# Side-chain swaps in a nanobody modelled against a DUF503 protein

The target is a DUF503 domain-containing protein from Desulfobotulus, possibly a single domain of it.

Target sequence: MKNQRLPKGKGMVCAVGVLVFRIHGCRSLKEKRGAIRPVISKLKNHFNAAIAEVASQDIYQRAEIGFSLVGNETGHVNAMADSLMGMADSFAGVELVDSDFEIFHYSEF

Starting nanobody, numbered sequentially along the chain: QVQLVESGGGLVQAGGSLRLSCAASGSISSYLTLGWYRQAPGKQRELVAAITSGGIINYADSVKGRFTLSRDNAKNTVYLQMNSLKPEDTAVYYCNVFRREKYWGQGTQVTVSS

The predicted pose of the binder on its target:
Amino acid sequence: MKNQRLPKGKGMVCAVGVLVFRIHGCRSLKEKRGAIRPVISKLKNHFNAAIAEVASQDIYQRAEIGFSLVGNETGHVNAMADSLMGMADSFAGVELVDSDFEIFHYSEF
Amino acid sequence: QVQLVESGGGLVQAGGSLRLSCAASGSISSYLTLGWYRQAPGKQRELVAAITSGGIINYADSVKGRFTLSRDNAKNTVYLQMNSLKPEDTAVYYCNVFRREKYWGQGTQVTVSS
């Protein structure tokens, strides 16, 4: 049995998601890191988010970036995730080709 | 569903200017990202300029200082002012909006002669 620590309906809420980038014409791992490290840094600087490359590390023209956000209201966390994806779609030198996220409540029902 | 119609393309001499417009059939204030891409023959498309709903603007390095992105929410229109045009700016320019999905216009041709 799970121990309920937070009030129902206004407890801890997380968004967990993925951003998929294409790096057009990328020919090396060094070139990929040069394109992707600024993306991760800018998102971290703008959002209170954990962000890292999570897949496709060996594919030069593709980066899969995971993110997580935490808050205490679903609407706020949803708005932060939307804003994060919008900023990810605004960067030059990479192209956001797919994105998605899911909302999780700490104590699920 | 939003429809996007680009205009303002054409033939211009190097060093010249053009202003592209993108008229949206619905409110542009509801999108998370608005911008312009371009695609030259035989090349991959690339982002030229984008603005987030929060007002952050990003430009491709190749156009920075020469191109200016702006919007008019009342007219549901996105603009790209292109100054000091070069032959390498020759491409089809596409208006783009994003809210979880990307929506594209039909494109407008820009040709810069030397």
């Amino acid at each position: 049995m799970k121990n309920q620590r937070l009030p129902k309906g206004k407890g801890m809420v997380c968004a967990v998601g993925v951003l998929v980038f294409r790096i057009h014409g990328c020919r090396s791992l060094k070139e990929k890191r040069g394109a992707i490290r600024p993306v991760i840094s800018k998102l971290k600087n703008h959002f209170n988010a954990a962000i890292a490359e999570v897949a496709s590390q060996d594919i030069y023209q593709r980066a899969e970036i995971g993110f997580s956000l935490v808050g205490n209201e679903t609407g706020h966390v949803n708005a932060m995730a939307d804003s994060l994806m919008g900023m990810a779609d605004s960067f030059a030198g990479v192209e956001l080709v797919d994105s998605d996220f899911e909302i999780f409540h700490y104590s699920e029902f | 569903q939003v429809q996007l119609v680009e205009s303002g393309g054409g033939l211009v001499q190097a060093g010249g200017s053009l202003r592209l417009s993108c008229a949206a059939s619905g409110s542009i204030s509801s999108y998370l990202t608005l911008g312009w891409y371009r695609q030259a023959p035989g090349k991959q498309r690339e982002l030229v300029a984008a603005i987030t709903s929060g007002g952050i603007i990003n430009y491709a390095d190749s156009v920075k200082g020469r191109f200016t992105l702006s919007r008019d929410n009342a007219k549901n229109t996105v603009y790209l002012q292109m100054n000091s045009l070069k032959p390498e700016d020759t491409a089809v320019y596409y208006c783009n909006v994003f809210r979880r999905e990307k929506y594209w216009g039909q494109g407008t041709q820009v040709t810069v002669s030397s």

All structures and binding outcomes here come from computation, not measurement.

## 1. Binder position 58

The first mutant has glutamate in place of Asn58, a CDR2 residue that lies against the target's Ser90 and hydrogen-bonds to both its side chain and its backbone. The predicted effect is strongly negative, and the starting design remains the baseline. The mutant cannot be placed reliably on the target. Glutamate is longer and lacks the amide's hydrogen-bond donor, so it probably cannot reproduce the pairing with Ser90.

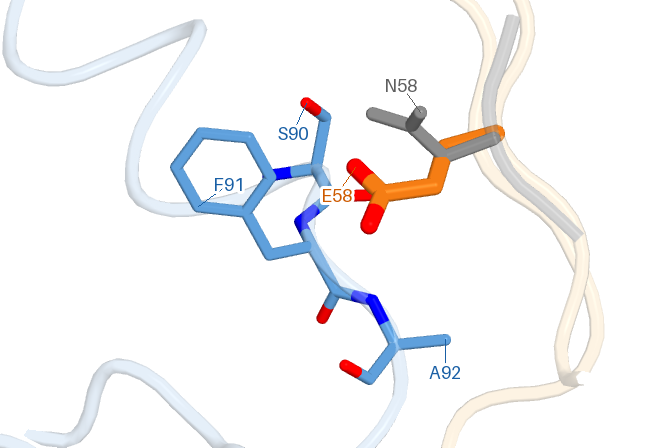
Glutamate (orange) in place of Asn58 (gray), laid onto the earlier pose, with target residues Ser90, Phe91 and Ala92 in blue. These views use one predicted model apiece and draw its polar contacts as dashes; some don't hold up in repeat predictions, and the text doesn't count them.

## 2. Binder position 102

Asparagine goes in place of Lys102 in CDR3. The lysine forms salt bridges with the target's Asp89 and Glu95 and a hydrogen bond to the backbone of its Leu96. This swap is predicted to destabilize the complex greatly and is dropped. No trustworthy binding mode emerges, likely because a short, neutral amide has neither the reach nor the charge to bridge these acids.

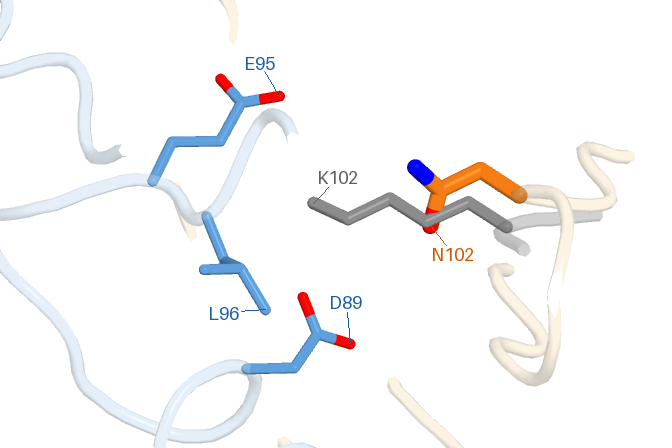
Asparagine in place of Lys102, overlaid on the earlier pose near target Asp89, Glu95 and Leu96.

## 3. Binder positions 52 and 100

This mutant combines methionine in place of Thr52 with glutamate in place of Arg100. Thr52, in CDR2, only grazes the target's Gly86, Met87 and Ser90. Arg100, in CDR3, forms a salt bridge with target Asp82, hydrogen-bonds to Asn78 and rests against Met85 and Phe101. The pair is predicted to bind far worse and is discarded. Its placement is uncertain. Putting a negative charge beside Asp82 is a plausible cause, although the swaps are not tested separately.

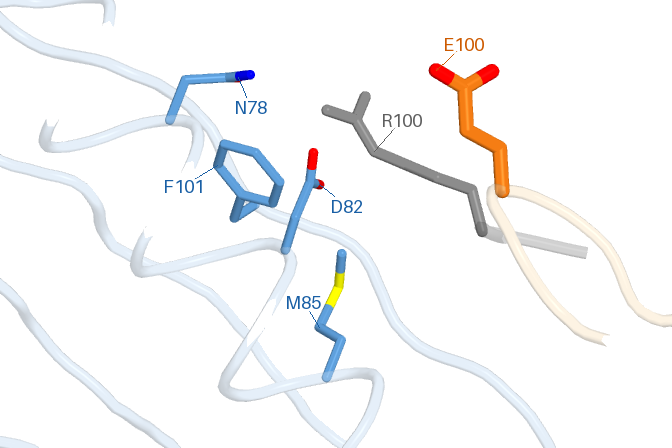
Glutamate in place of Arg100, overlaid on the earlier pose with target Asn78, Asp82, Met85 and Phe101.

## 4. Binder position 59

Alanine is tried in place of Tyr59, a CDR2 residue in marginal contact with the target's Ala92. By the computed score the mutant is far inferior, so the tyrosine stays. The model finds no dependable complex. So faint a contact does not explain the loss; the ring may instead support the nanobody's own structure next to Asn58.

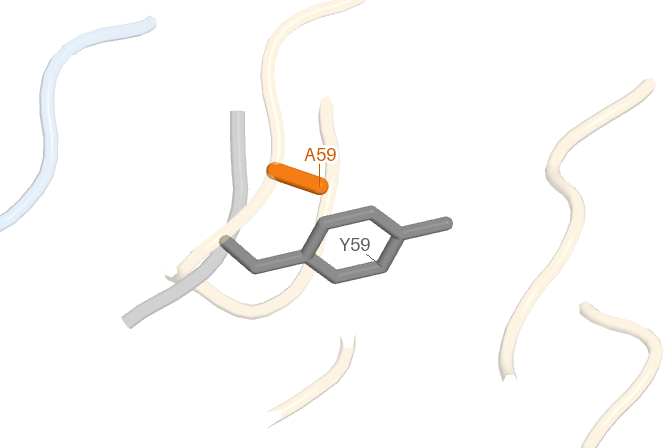
Alanine in place of Tyr59, with no target residue close enough to draw.

## 5. Binder positions 96 and 98

Two CDR3 swaps come together: arginine in place of Asn96 and leucine in place of Phe98. Asn96 just brushes the target's Asp89, while Phe98 covers Met85, Gly86 and Asp89 on a target helix. The combination is predicted to be very harmful and is not kept. It yields no reliable pose. Leucine may cover the helix less well than a flat ring, or arginine may be crowded among its present neighbours, and this mutant cannot distinguish the two.

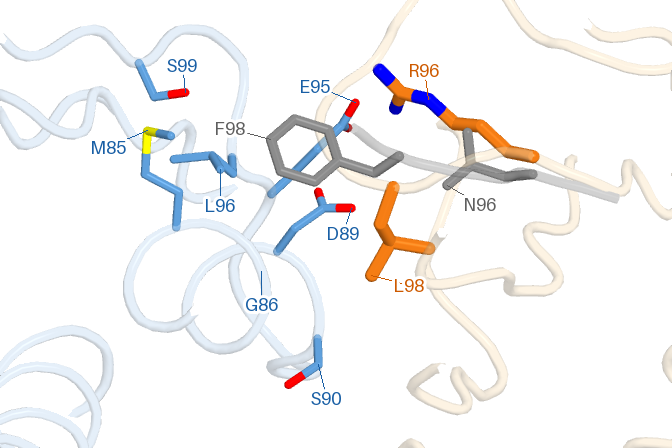
Leucine in place of Phe98 and arginine in place of Asn96, overlaid on the earlier pose near target Met85, Gly86, Asp89 and Ser90.

## 6. Binder position 59

Here lysine stands in place of Tyr59, which lies at the fringe of the interface by the target's Ala92. Predicted binding is much worse, and the baseline is unchanged. The docking is again unresolved, and the contacts offer no explanation. Since both a small and a long, charged replacement fare poorly, the tyrosine may have a structural role.

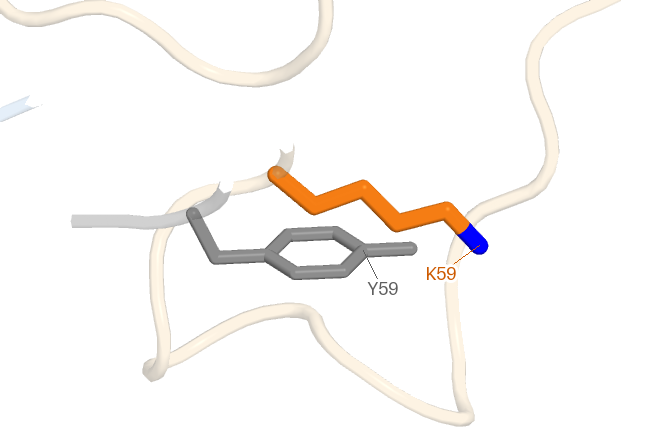
Lysine in place of Tyr59, with no target residue near enough to appear.

## 7. Binder position 58

The next mutant carries tyrosine in place of Asn58, the hydrogen-bonding partner of the target's Ser90. The swap is predicted to destabilize the complex severely, and asparagine is retained. No credible arrangement of the two chains is found. Tyrosine can hydrogen-bond, but its hydroxyl sits at the end of a bulky ring, probably too far out for a site that suits a compact amide.

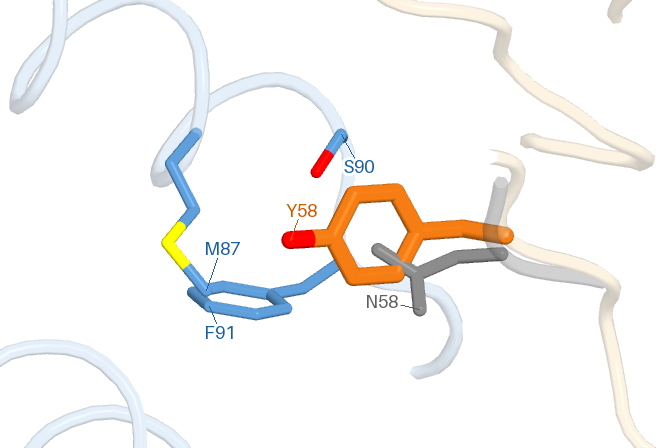
Tyrosine in place of Asn58, overlaid on the earlier pose beside target Met87, Ser90 and Phe91.

## 8. Binder position 33

Asparagine is introduced in place of Thr33 in CDR1. The threonine hydrogen-bonds to the backbone of the target's Gly86 and sits against Asp89 and Ser90. The predicted effect is negative and large, so the swap is set aside. The modelled pose is unreliable. This position lies close against the target helix, where a small hydroxyl-bearing side chain likely fits better than a larger amide.

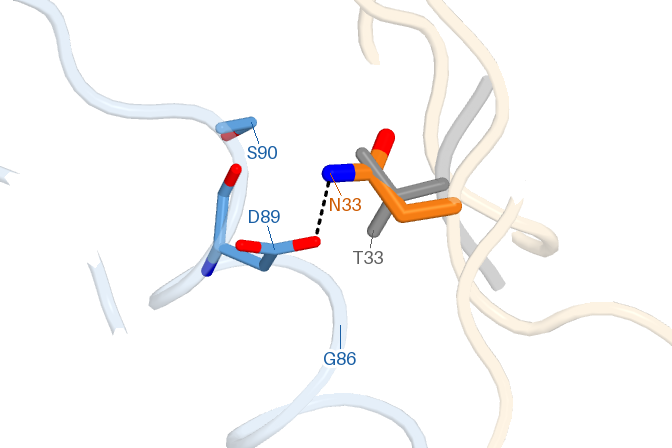
Asparagine in place of Thr33, with target Gly86, Asp89 and Ser90.

## 9. Binder positions 98 and 99

This mutant has isoleucine in place of Phe98 and leucine in place of Arg99. In the baseline, these CDR3 residues respectively cover the target's Met85, Gly86 and Asp89 and form a salt bridge with its Asp82. The mutant is far inferior by the computed score and goes no further. It has no well-defined position on the target. Losing the aromatic surface, the charge pair or both could be responsible.

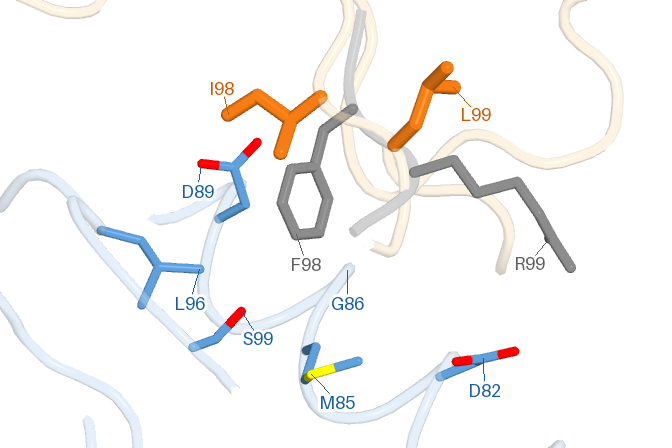
Isoleucine in place of Phe98 and leucine in place of Arg99, overlaid on the earlier pose near target Asp82, Met85, Gly86 and Asp89.

## 10. Binder positions 33 and 96

Serine in place of Thr33 is paired with arginine in place of Asn96. Thr33 hydrogen-bonds to the target's Gly86 backbone and touches Asp89 and Ser90, whereas Asn96 scarcely reaches Asp89. The mutant is predicted to bind better and becomes the baseline, with both swaps carried forward.

Ser33 lies against target Gly86 and Asp89, and its hydrogen bond now goes to Asp89. Arg96 forms a salt bridge with the same aspartate, and the binder's Phe98 gains contact with target Leu96. The benefit probably comes from surrounding Asp89 with complementary partners, though this comparison cannot divide the credit.

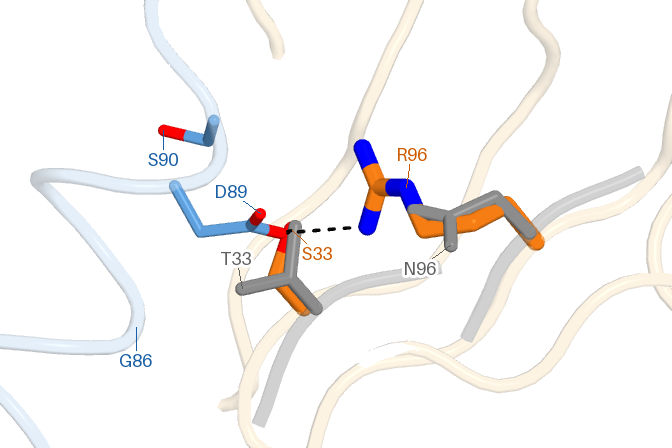
Serine in place of Thr33 and arginine in place of Asn96, with target Gly86, Asp89 and Ser90.

## 11. Binder position 33

Threonine returns in place of Ser33, which touches the target's Gly86 and hydrogen-bonds to its Asp89; the binder keeps Arg96. The reversal is predicted to be very harmful, so serine stays. The complex can no longer be modelled with confidence. Serine therefore matters when Arg96 is present, perhaps because threonine's extra methyl group crowds the arrangement around Asp89. Such crowding could also have affected mutant 5, which likewise combines Thr33 with Arg96.

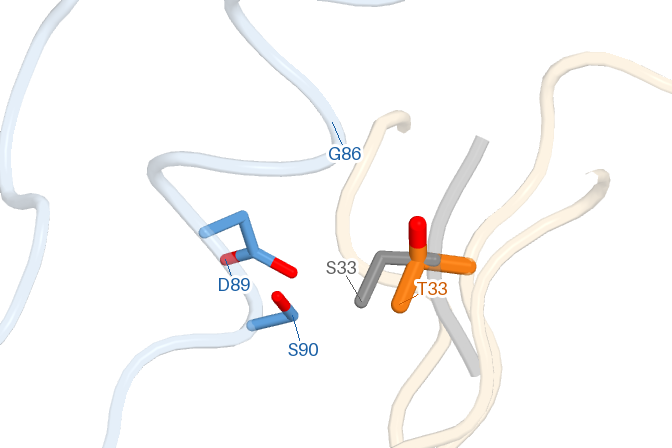
Threonine in place of Ser33, overlaid on the earlier pose by target Gly86, Asp89 and Ser90.

## 12. Binder positions 32 and 59

The swaps are isoleucine in place of Leu32, a CDR1 residue resting on the target's Asp82, and phenylalanine in place of Tyr59, which skims its Ala92. Together they have a strongly negative predicted effect, and neither is adopted.

Ile32 touches target Met85 and Gly86 as well as Asp82, and Phe59 remains in faint contact with Ala92. Elsewhere, the binder's Thr52 loses the contact it makes with target Met87 in the baseline. These changes do not clearly explain so large a drop, but they show that a residue touching more of the target need not improve the prediction.

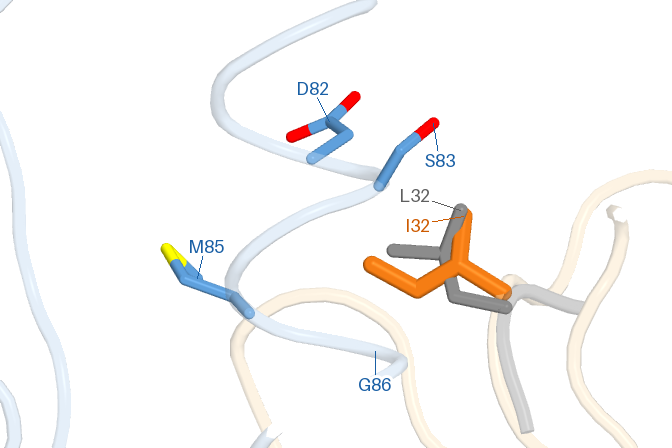
Isoleucine in place of Leu32, with target Asp82, Ser83, Met85 and Gly86.

## 13. Binder positions 32 and 58

Phenylalanine in place of Leu32 accompanies glycine in place of Asn58. The leucine contacts the target's Asp82, and the asparagine hydrogen-bonds to its Ser90. This mutant is predicted to bind much worse and is dropped. Its binding mode is undetermined. Glycine removes the amide that pairs with Ser90, while phenylalanine brings a large nonpolar ring next to an acid, and either could account for the result.

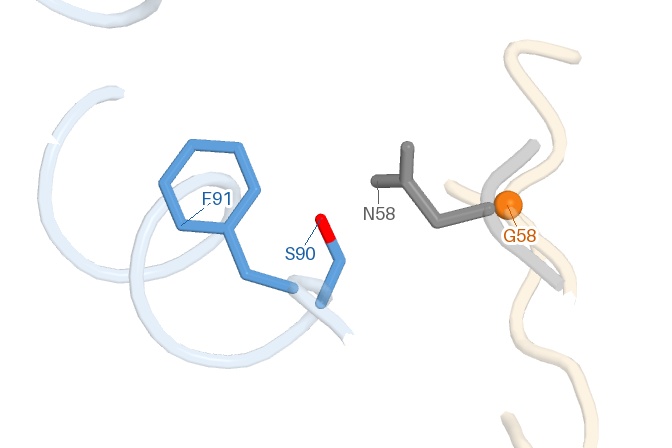
Glycine in place of Asn58, overlaid on the earlier pose near target Ser90 and Phe91.

## 14. Binder position 33

Glycine is tested in place of Ser33, the residue that lies against the target's Gly86 and hydrogen-bonds to Asp89. The swap is predicted to destabilize the complex greatly, and the baseline stands. No convincing pose results. Small size alone appears insufficient here: glycine gives up the hydroxyl and may also loosen the CDR1 backbone.

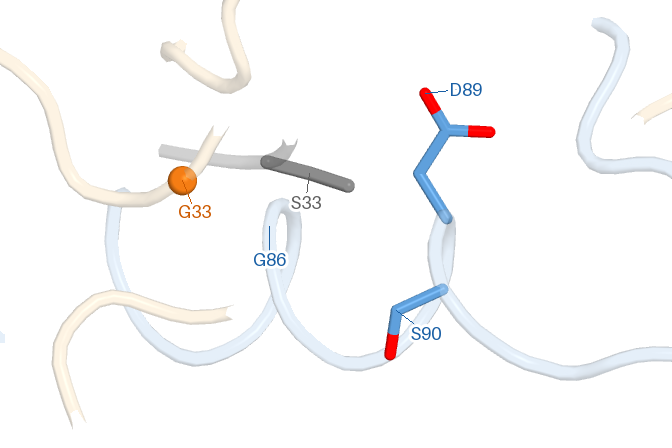
Glycine in place of Ser33, with target Gly86, Asp89 and Ser90.

## 15. Binder position 32

This mutant has asparagine in place of Leu32, whose nonpolar side chain lies against the target's Asp82. The swap is predicted to be helpful and joins Ser33 and Arg96 in a new baseline.

Asn32 still touches Asp82, without a new hydrogen bond to the target. The binder's Arg99, however, regains the salt bridge with Asp82 that it makes in the starting design. A polar side chain of modest size plausibly suits this charged patch better than leucine and lets the arginine approach, so the benefit may be indirect.

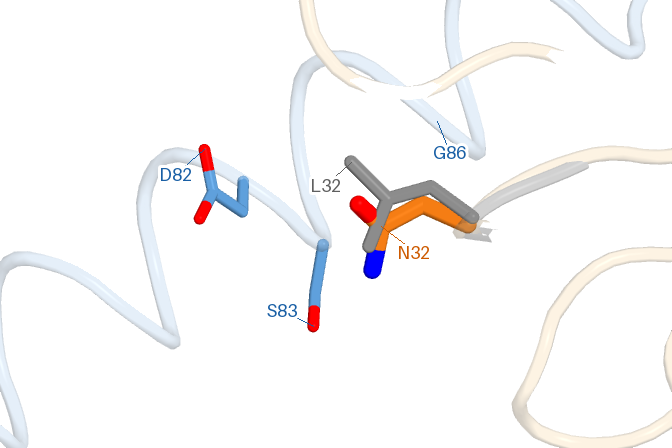
Asparagine in place of Leu32, with target Asp82, Ser83 and Gly86.

## 16. Binder position 52

Serine takes the place of Thr52, which in the baseline sits against the target's Met87. The mutant is far inferior by the computed score, and threonine is kept. The model cannot settle on a complex. Serine preserves the hydroxyl but lacks the methyl group, which may be needed to meet the nonpolar methionine or to steady CDR2.

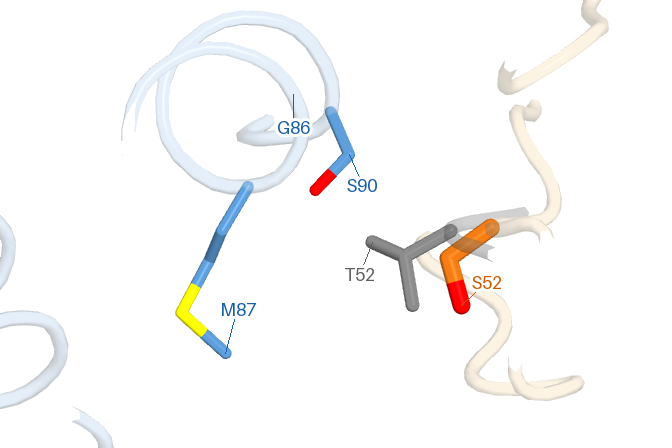
Serine in place of Thr52, overlaid on the earlier pose near target Gly86, Met87 and Ser90.

## 17. Binder position 32

Phenylalanine is tried on its own in place of Asn32, the neighbour of the target's Asp82. Its predicted effect is strongly negative, so asparagine remains. The mutant's orientation on the target is uncertain. A bulky hydrophobic ring probably disturbs the charge pairs around Asp82, which suggests that this residue alone could have caused the drop in mutant 13.

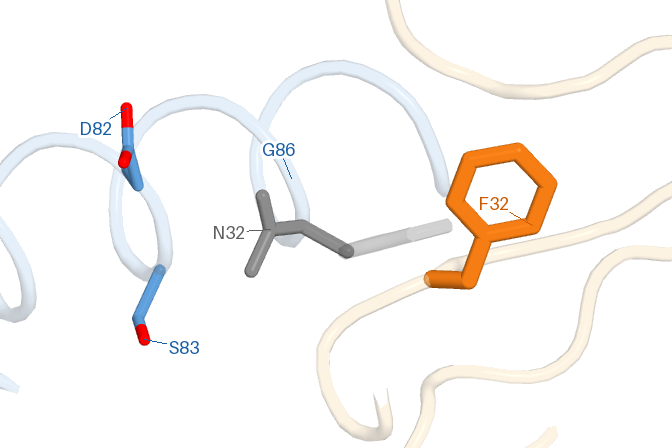
Phenylalanine in place of Asn32, overlaid on the earlier pose by target Asp82, Ser83 and Gly86.

## 18. Binder positions 50 and 52

Two CDR2 swaps are combined: leucine in place of Ala50, which touches the target's Ser90, and asparagine in place of Thr52, which touches its Met87. The pair is predicted to be highly harmful and is not carried forward. No reliable interface is obtained. Leucine may be too large for the space by Ser90, and asparagine may be a poor partner for methionine, but their effects cannot be separated.

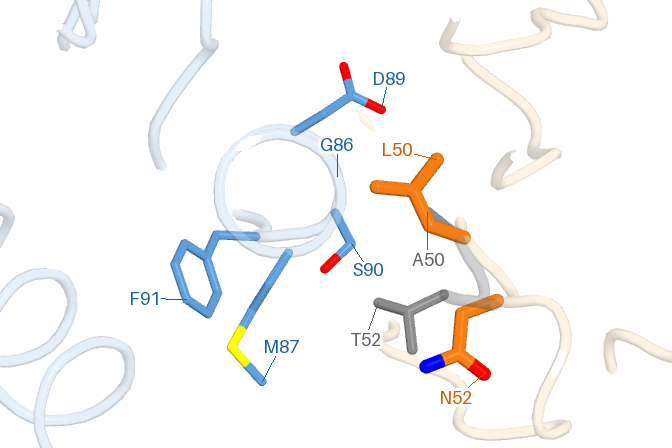
Asparagine in place of Thr52 and leucine in place of Ala50, overlaid on the earlier pose near target Met87, Asp89 and Ser90.

## 19. Binder position 98

Glutamate goes in place of Phe98, whose ring spans the target's Met85, Gly86, Asp89 and Leu96. The mutant is predicted to bind far worse, leaving the baseline as it is. It cannot be docked with confidence. The swap removes a broad nonpolar surface and puts a negative charge near Asp89, both likely costs. Together with the leucine and isoleucine mutants, which carry other swaps too, this points to a preference for the ring.

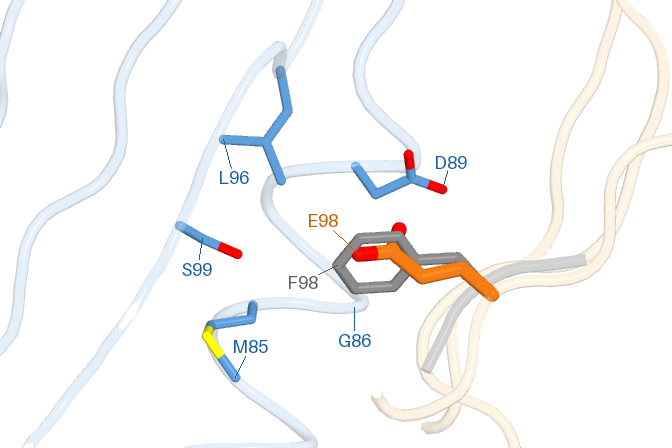
Glutamate in place of Phe98, overlaid on the earlier pose with target Met85, Gly86, Asp89 and Leu96.

## What the predictions favor

The best design is mutant 15, with asparagine in place of Leu32, serine in place of Thr33 and arginine in place of Asn96. It is predicted to bind far better than the starting nanobody, and its interface is modelled with confidence.

Final sequence: QVQLVESGGGLVQAGGSLRLSCAASGSISSYNSLGWYRQAPGKQRELVAAITSGGIINYADSVKGRFTLSRDNAKNTVYLQMNSLKPEDTAVYYCRVFRREKYWGQGTQVTVSS

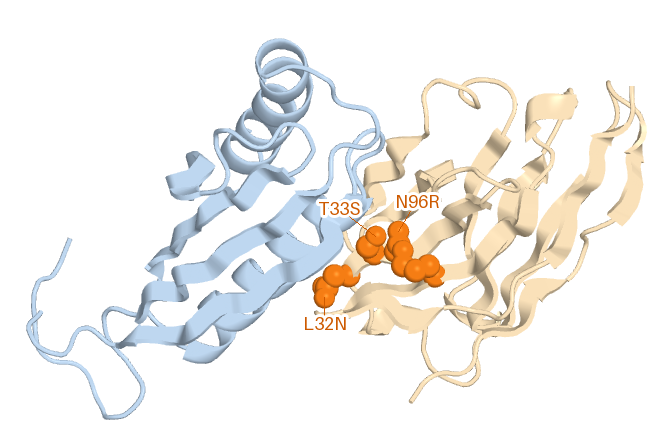
The final complex, with the target in pale blue, the binder in pale orange and the side chains that differ from the start as orange spheres.

The predictions favor long, positively charged side chains facing the target's acids. The binder's Arg99 and Arg100 pair with target Asp82, its Arg96 and Lys102 with Asp89, and its Lys102 and framework Arg45 with Glu95. Of these, only Lys102 is tested by a single swap, and Arg96 is favorable only in the company of Ser33.

Between the charges, the target's Met85, Gly86 and Leu96 are best served by a flat hydrophobic side chain, the binder's Phe98. Compact residues are favored along the same helix: Asn32 beside target Asp82, Ser33 hydrogen-bonded to Asp89, Thr52 against Met87, and Ala50 and Asn58 at Ser90, where the amide supplies the hydrogen bonds. Tyr59 is also worth keeping, although its contacts do not reveal why.

The predictions argue against negative charge near the target's Asp82 and Asp89, against removing the binder's positive charges or its Phe98 ring, and against added bulk at binder positions 32, 33 and 58. Even a methyl group matters in these models: adding one to Ser33 or taking one from Thr52 carries a large predicted cost.